Student: Which surface does this 72-residue minibinder cover on its target, the phosphoribosylformylglycinamidine synthase subunit PurS from Actinomycetota?

The target sequence is: MARVVVDVMPKPEILDPQGKAVTGALGRLGFSGIAVRQGKRFELEVDGEVTPDRLADIERAASTLLANTVIETFDVRVEDDTEGTVDEAAPTALGGTDHPGHDIDHLDETR

The starting binder is: SEKARKIRLLFDYIGENAEFFEDPEERRVGLRVARAYARGELSMKGRIEALREFAEVTQNPDVREAIYRVIN

Structure prediction before any mutation:
């Protein structure tokens, strides 16, 4: 199974009202000098291999559904499930368990 | 059509962002037109007129330009 990532951000020239609201809130809390732009990340689990035809379909889905292309831009990249995994026949020990969520974030619900 | 799709996308932008607009007039108009669109209350002519009304009050010149490119 392969993973495709779609990152969506406001176009550089577009003011991002939600990011601007976050920027203001940070300033009120004493975190000055920080400007925020907010985006979306979609992680697509694709059964089978991502062929060129399938990637084109995913890019079309991104441009029609995942991104508002009037005010946003997007980037699509393929992350193979076996990328960085050298040998599935090896004992699978959790050494290869580096979960994609190493950025388990920071701001995610620890509060 | 492509124009109809871009009109929908502009209303999506307004609906997703209206509560975060700092300018009160922009926020009030944005909420009103987004709600009317979401309720299915706007004909195509009404959608174009609503977007023109929002373009007149938005504080984002690039969004204003994008609206005018779509509605003429």
């Amino acid at each position: 199974m392969a993973r495709v990532v779609v990152d969506v951000m406001p176009k550089p020239e577009i003011l991002d009202p939600q990011g601007k609201a976050v920027t203001g809130a940070l300033g009120r809390l004493g975190f000055s000098g920080i400007a925020v732009r907010q985006g979306k990340r979609f992680e697509l689990e694709v059964d089978g291999e991502v062929t060129p035809d399938r990637l084109a379909d995913i890019e079309r889905a991104a441009s029609t559904l995942l991104a508002n292309t009037v005010i946003e831009t997007f980037d699509v990249r393929v992350e193979d499930d076996t990328e960085g995994t050298v040998d599935e026949a090896a004992p699978t020990a959790l050494g290869g368990t580096d979960h994609p969520g190493h950025d388990i974030d920071h701001l995610d619900e620890t509060r | 059509s492509e124009k109809a799709r871009k009109i929908r996308l502009l209303f999506d932008y307004i609906g997703e962002n209206a509560e975060f607009f700092e300018d009160p007039e922009e926020r009030r108009v944005g909420l009103r037109v987004a709600r009317a669109y979401a309720r299915g209350e706007l004909s195509m002519k009404g959608r174009i007129e609503a977007l023109r009304e929002f373009a007149e009050v938005t504080q984002n010149p690039d969004v204003r330009e994008a609206i005018y490119r779509v509605i003429n």

Tutor: It covers the start of a target helix, the loop leading into it, and a second loop nearby, mostly using its own first helix. Every structure and effect on binding we discuss is computed, not measured. Each round is compared with the reference, meaning the best design so far.

Student: How is binding affected by F20G in the binder?

Tutor: Negatively, the prediction says. F20, in the first helix, rests against target P17 and Q18, and the glycine variant cannot be placed reliably. Losing the ring probably removes useful packing, and glycine may also loosen the helix.

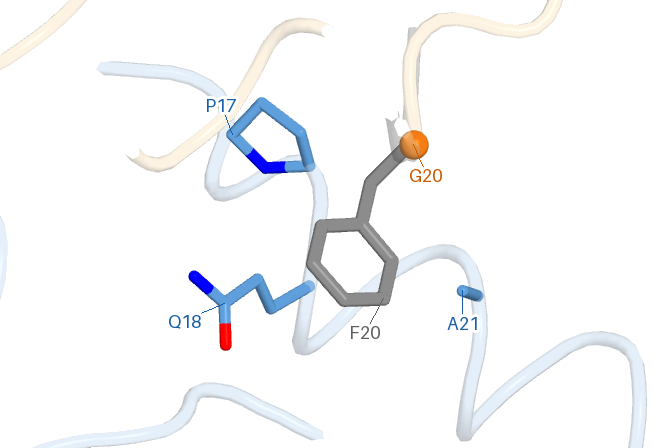
F20G is overlaid on the reference pose, with the old side chain gray, the new residue orange, and target P17, Q18 and A21 blue. Each close-up shows one of several predicted models, with close polar atoms joined by dashes; the description keeps to bonds found in a majority of the models.

Student: How would A36K alter engagement with the target?

Tutor: Predicted engagement stays about the same. Neither alanine nor lysine keeps in contact with the target from this spot in the second helix, and the reference stands.

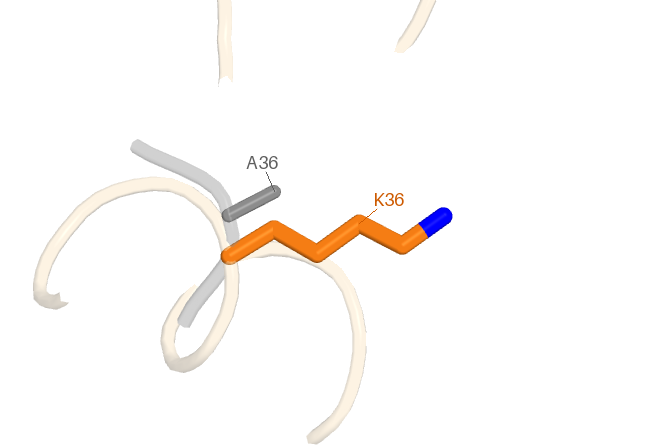
A36K is shown with no target residue close enough to draw.

Student: With D12Y and D62R together, is the binder stronger or weaker?

Tutor: Weaker, as modelled. Binder D12 grazes target N68, while D62, in the fourth helix, meets target E13 and I14. Both replacements are bulkier, but the variant's placement is uncertain, and neither change can be blamed alone.

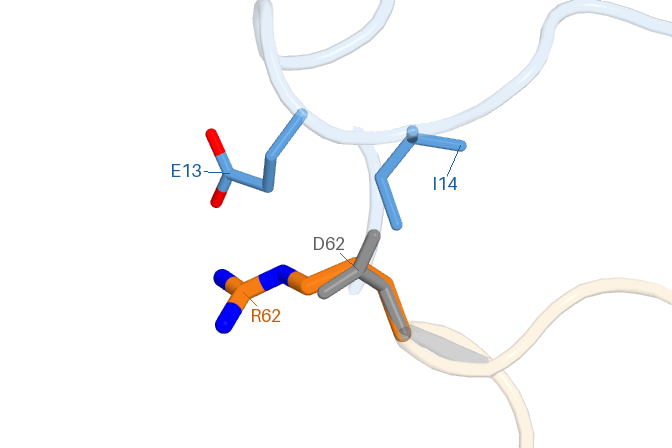
D62R is overlaid on the reference pose beside target E13 and I14.

Student: Good or bad for binding: L10I?

Tutor: Neither, by prediction. Both side chains lie against target V70, suggesting that either hydrophobic shape serves, although binder K6 loses its contact with that valine. L10 stays.

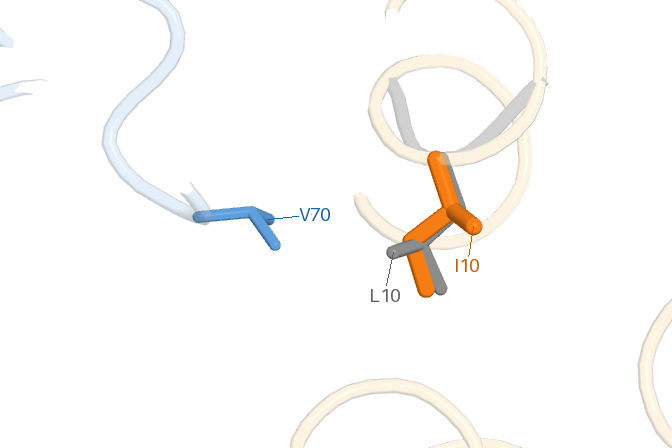
L10I appears by target V70, with the old binder laid onto the new pose.

Student: What does E16I do to binding?

Tutor: It is expected to hurt. Binder E16 has a backbone-mediated hydrogen bond with target Q18, and with isoleucine no dependable arrangement emerges. A branched, nonpolar side chain may suit this polar spot poorly.

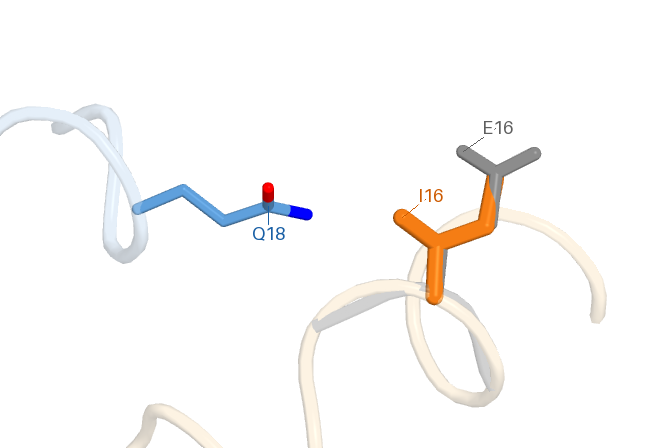
E16I is overlaid on the reference pose beside target Q18.

Student: How would L9Y affect engagement?

Tutor: It weakens modelled engagement. Binder L9 nestles against target N68 and V70, with a backbone hydrogen bond to N68. Tyrosine may be too large for that space, though the variant's position is too uncertain to tell.

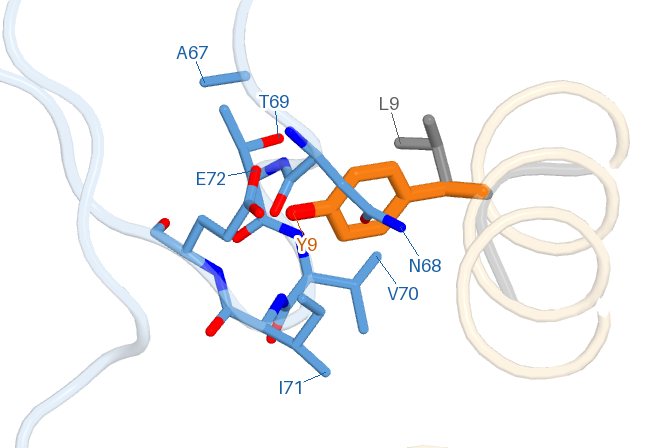
L9Y is overlaid on the reference pose near target N68, T69, V70 and I71.

Student: Would N17L make a stronger or weaker binder?

Tutor: A weaker one, in the prediction. Binder N17 touches target P17, and the leucine variant has no clear docking position. The small polar amide may suit the start of the target helix better.

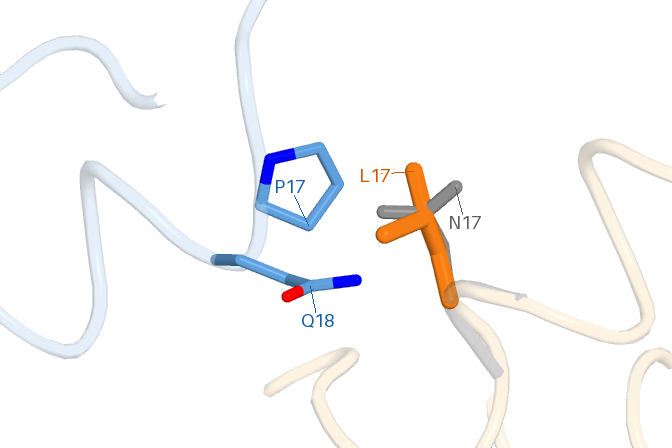
N17L is overlaid on the reference pose beside target P17 and Q18.

Student: Is F20Y with D62A good or bad?

Tutor: Good, with a large predicted gain, and both changes enter the reference. Binder Y20 still meets target P17 and Q18, and A62 still meets target E13 and I14, so the contacts don't explain it. Tyrosine adds a hydroxyl near a polar residue, and alanine removes a negative charge near E13. Either or both could help.

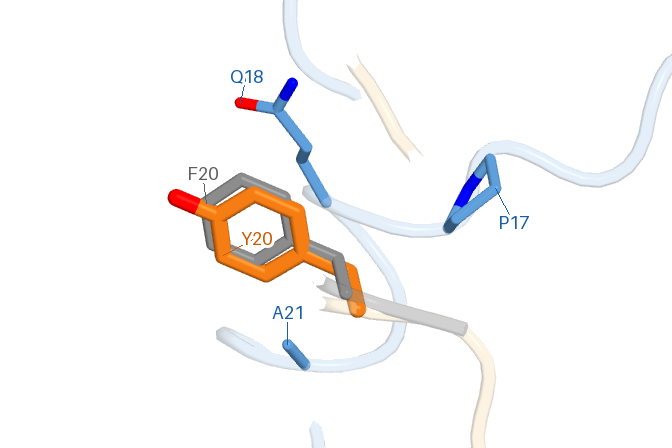
F20Y is shown with target P17, Q18 and A21.

Student: How does binding respond to D12F?

Tutor: Negatively, as computed. Phenylalanine only brushes target N68, as aspartate does. It may leave a greasy ring exposed with little packing in return.

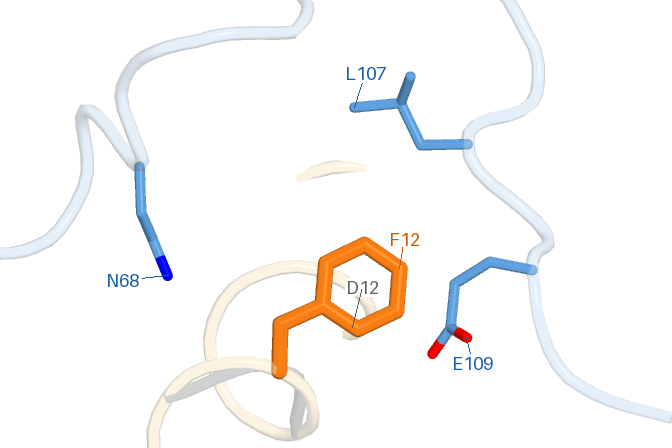
D12F appears with target N68, L107 and E109, with the old binder laid onto the new pose.

Student: What happens to engagement with R5N and N17M?

Tutor: It is predicted to weaken greatly. In the reference, binder R5 skims target S63 and T69, while N17 touches target P17 and now hydrogen-bonds to Q18. The variant has no trustworthy placement. Losing the amide at 17 would fit the N17L result, but R5N may contribute too.

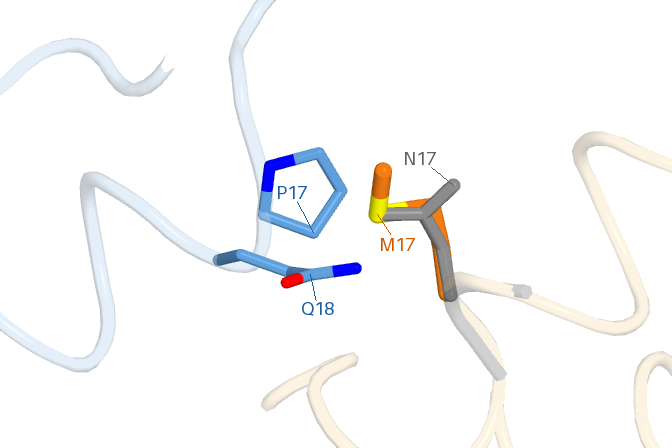
N17M is overlaid on the reference pose beside target P17 and Q18.

Student: Stronger or weaker with L9N?

Tutor: Far weaker, in the model. Asparagine keeps the contact and backbone hydrogen bond with target N68 but loses target V70. Taken with L9Y, this suggests the site needs a hydrophobic side chain of moderate size.

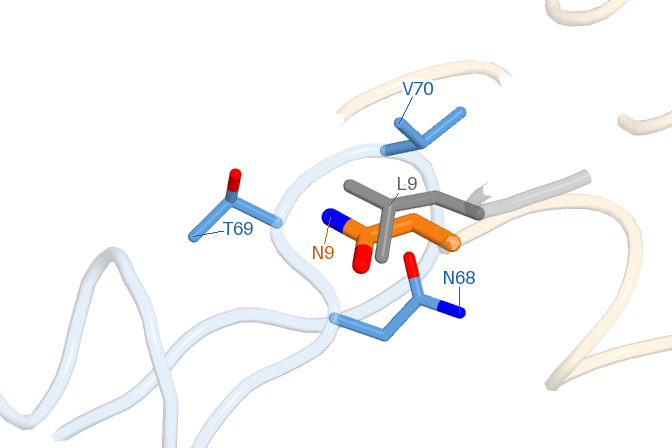
L9N is shown with target N68, T69 and V70.

Student: Is changing the binder's own valine, V70I, good or bad?

Tutor: Good, by prediction, and it joins the reference. Binder V70, in the fourth helix, makes no lasting target contact, whereas I70 reaches the target's V70. The extra carbon plausibly extends the hydrophobic patch formed by binder L9 and L10.

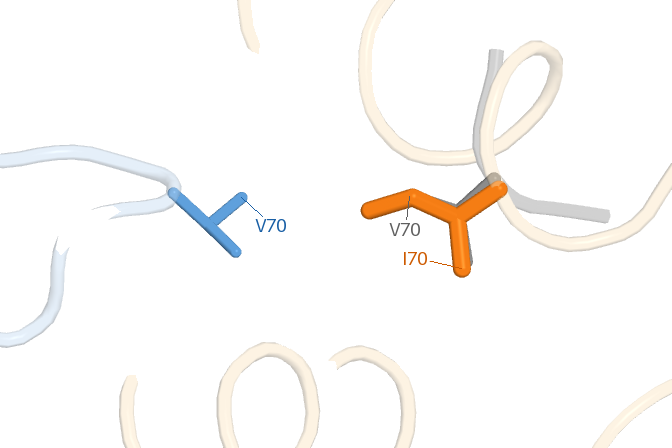
Binder V70I is shown with the target's V70.

Student: How is binding affected by D12P?

Tutor: Very negatively, the model suggests. The light touch on target N68 disappears, though binder V63 gains contact with target I14. Proline lacks the backbone hydrogen that helices rely on, so it may distort the first helix, which supplies much of the interface.

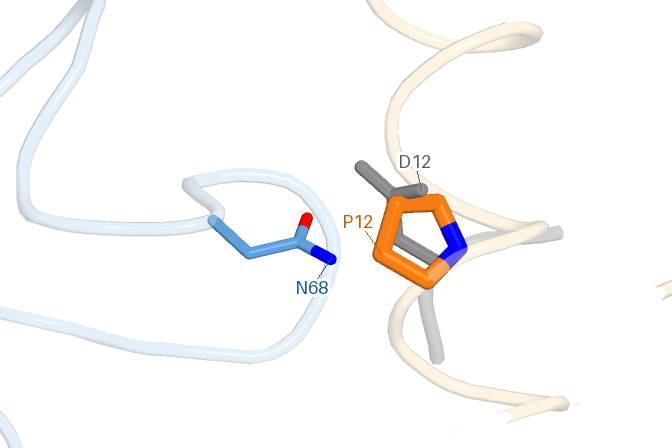
D12P is shown with target N68.

Student: How would Y20Q alter engagement?

Tutor: It sharply weakens predicted engagement. Glutamine still touches target P17 and Q18, so the partners alone don't explain the drop. Together with F20G, it suggests that a broad aromatic face matters against the proline ring.

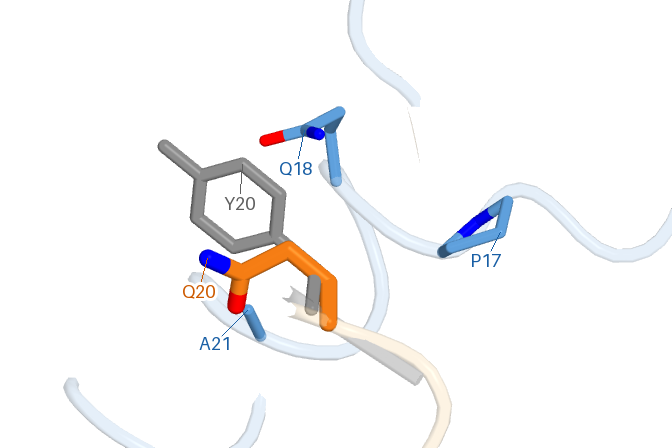
Y20Q is shown with target P17, Q18 and A21.

Student: Would you call the N60D variant stronger or weaker?

Tutor: Stronger, as computed, and it becomes the reference. In this binder loop, both residues touch target L15 and hydrogen-bond to its backbone. Elsewhere, binder N17 loses its hydrogen bond to target Q18. These contacts don't account for the gain, though a carboxylate may accept the backbone hydrogen bond more readily.

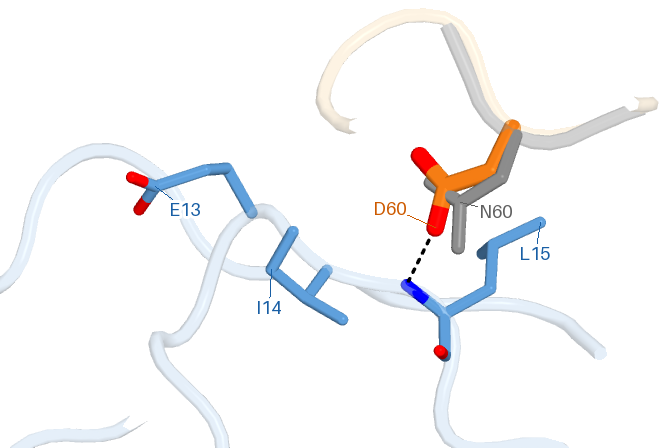
N60D appears with target E13, I14 and L15, with the old binder laid onto the new pose.

Student: Good or bad for binding: V33I?

Tutor: Neither, with predicted binding about level. Neither residue holds a target contact from this position in the second helix, so V33 stays.

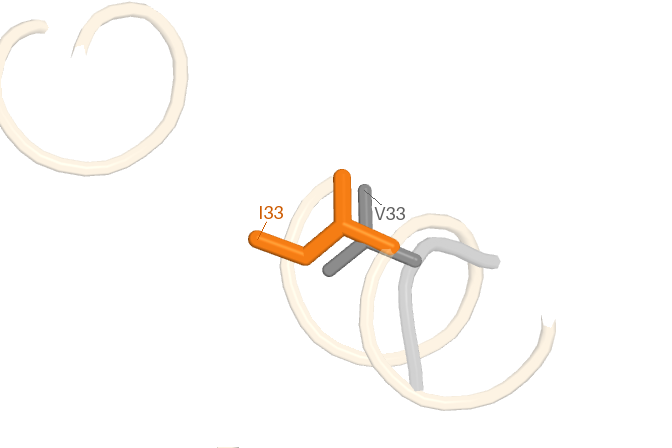
V33I is shown with no target residue near enough to draw.

Student: Which design ranks best overall?

Tutor: The one carrying F20Y, N60D, D62A and V70I. Its interface is confidently modelled, and its predicted binding is far better than the starting binder's.

Its sequence is: SEKARKIRLLFDYIGENAEYFEDPEERRVGLRVARAYARGELSMKGRIEALREFAEVTQDPAVREAIYRIIN

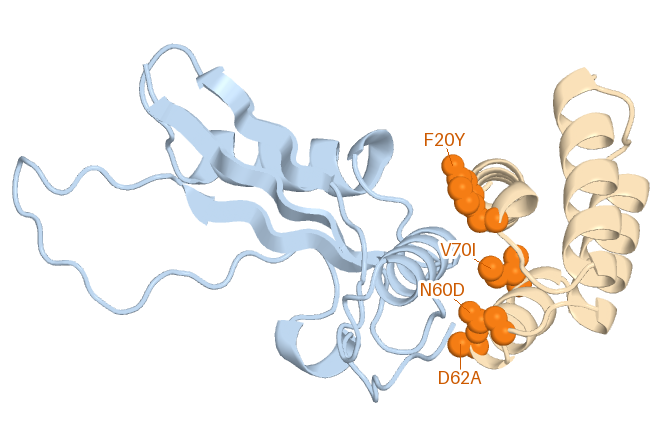
The whole final complex has the target pale blue, the binder pale orange, and side chains that differ from the start as orange spheres.

Student: So what does this target want from a binder?

Tutor: The predictions favor medium-sized hydrophobic side chains around target V70: leucine at binder position 9, leucine or isoleucine at 10, and isoleucine at 70. At target P17 and Q18, they favor an aromatic ring at binder position 20, with polar E16 and N17 alongside. Along target E13 to L15, they favor aspartate at binder position 60 and possibly alanine at 62, which appears only together with F20Y.

Binder K6, Y13 and F21 also touch target V70, I71 and P17, respectively, and binder E22 forms a salt bridge with target K20, but no round varies them.

On the binder, the predictions argue against a bulky or polar residue at 9, phenylalanine or proline at 12, greasy replacements at 16 or 17, and losing the ring at 20.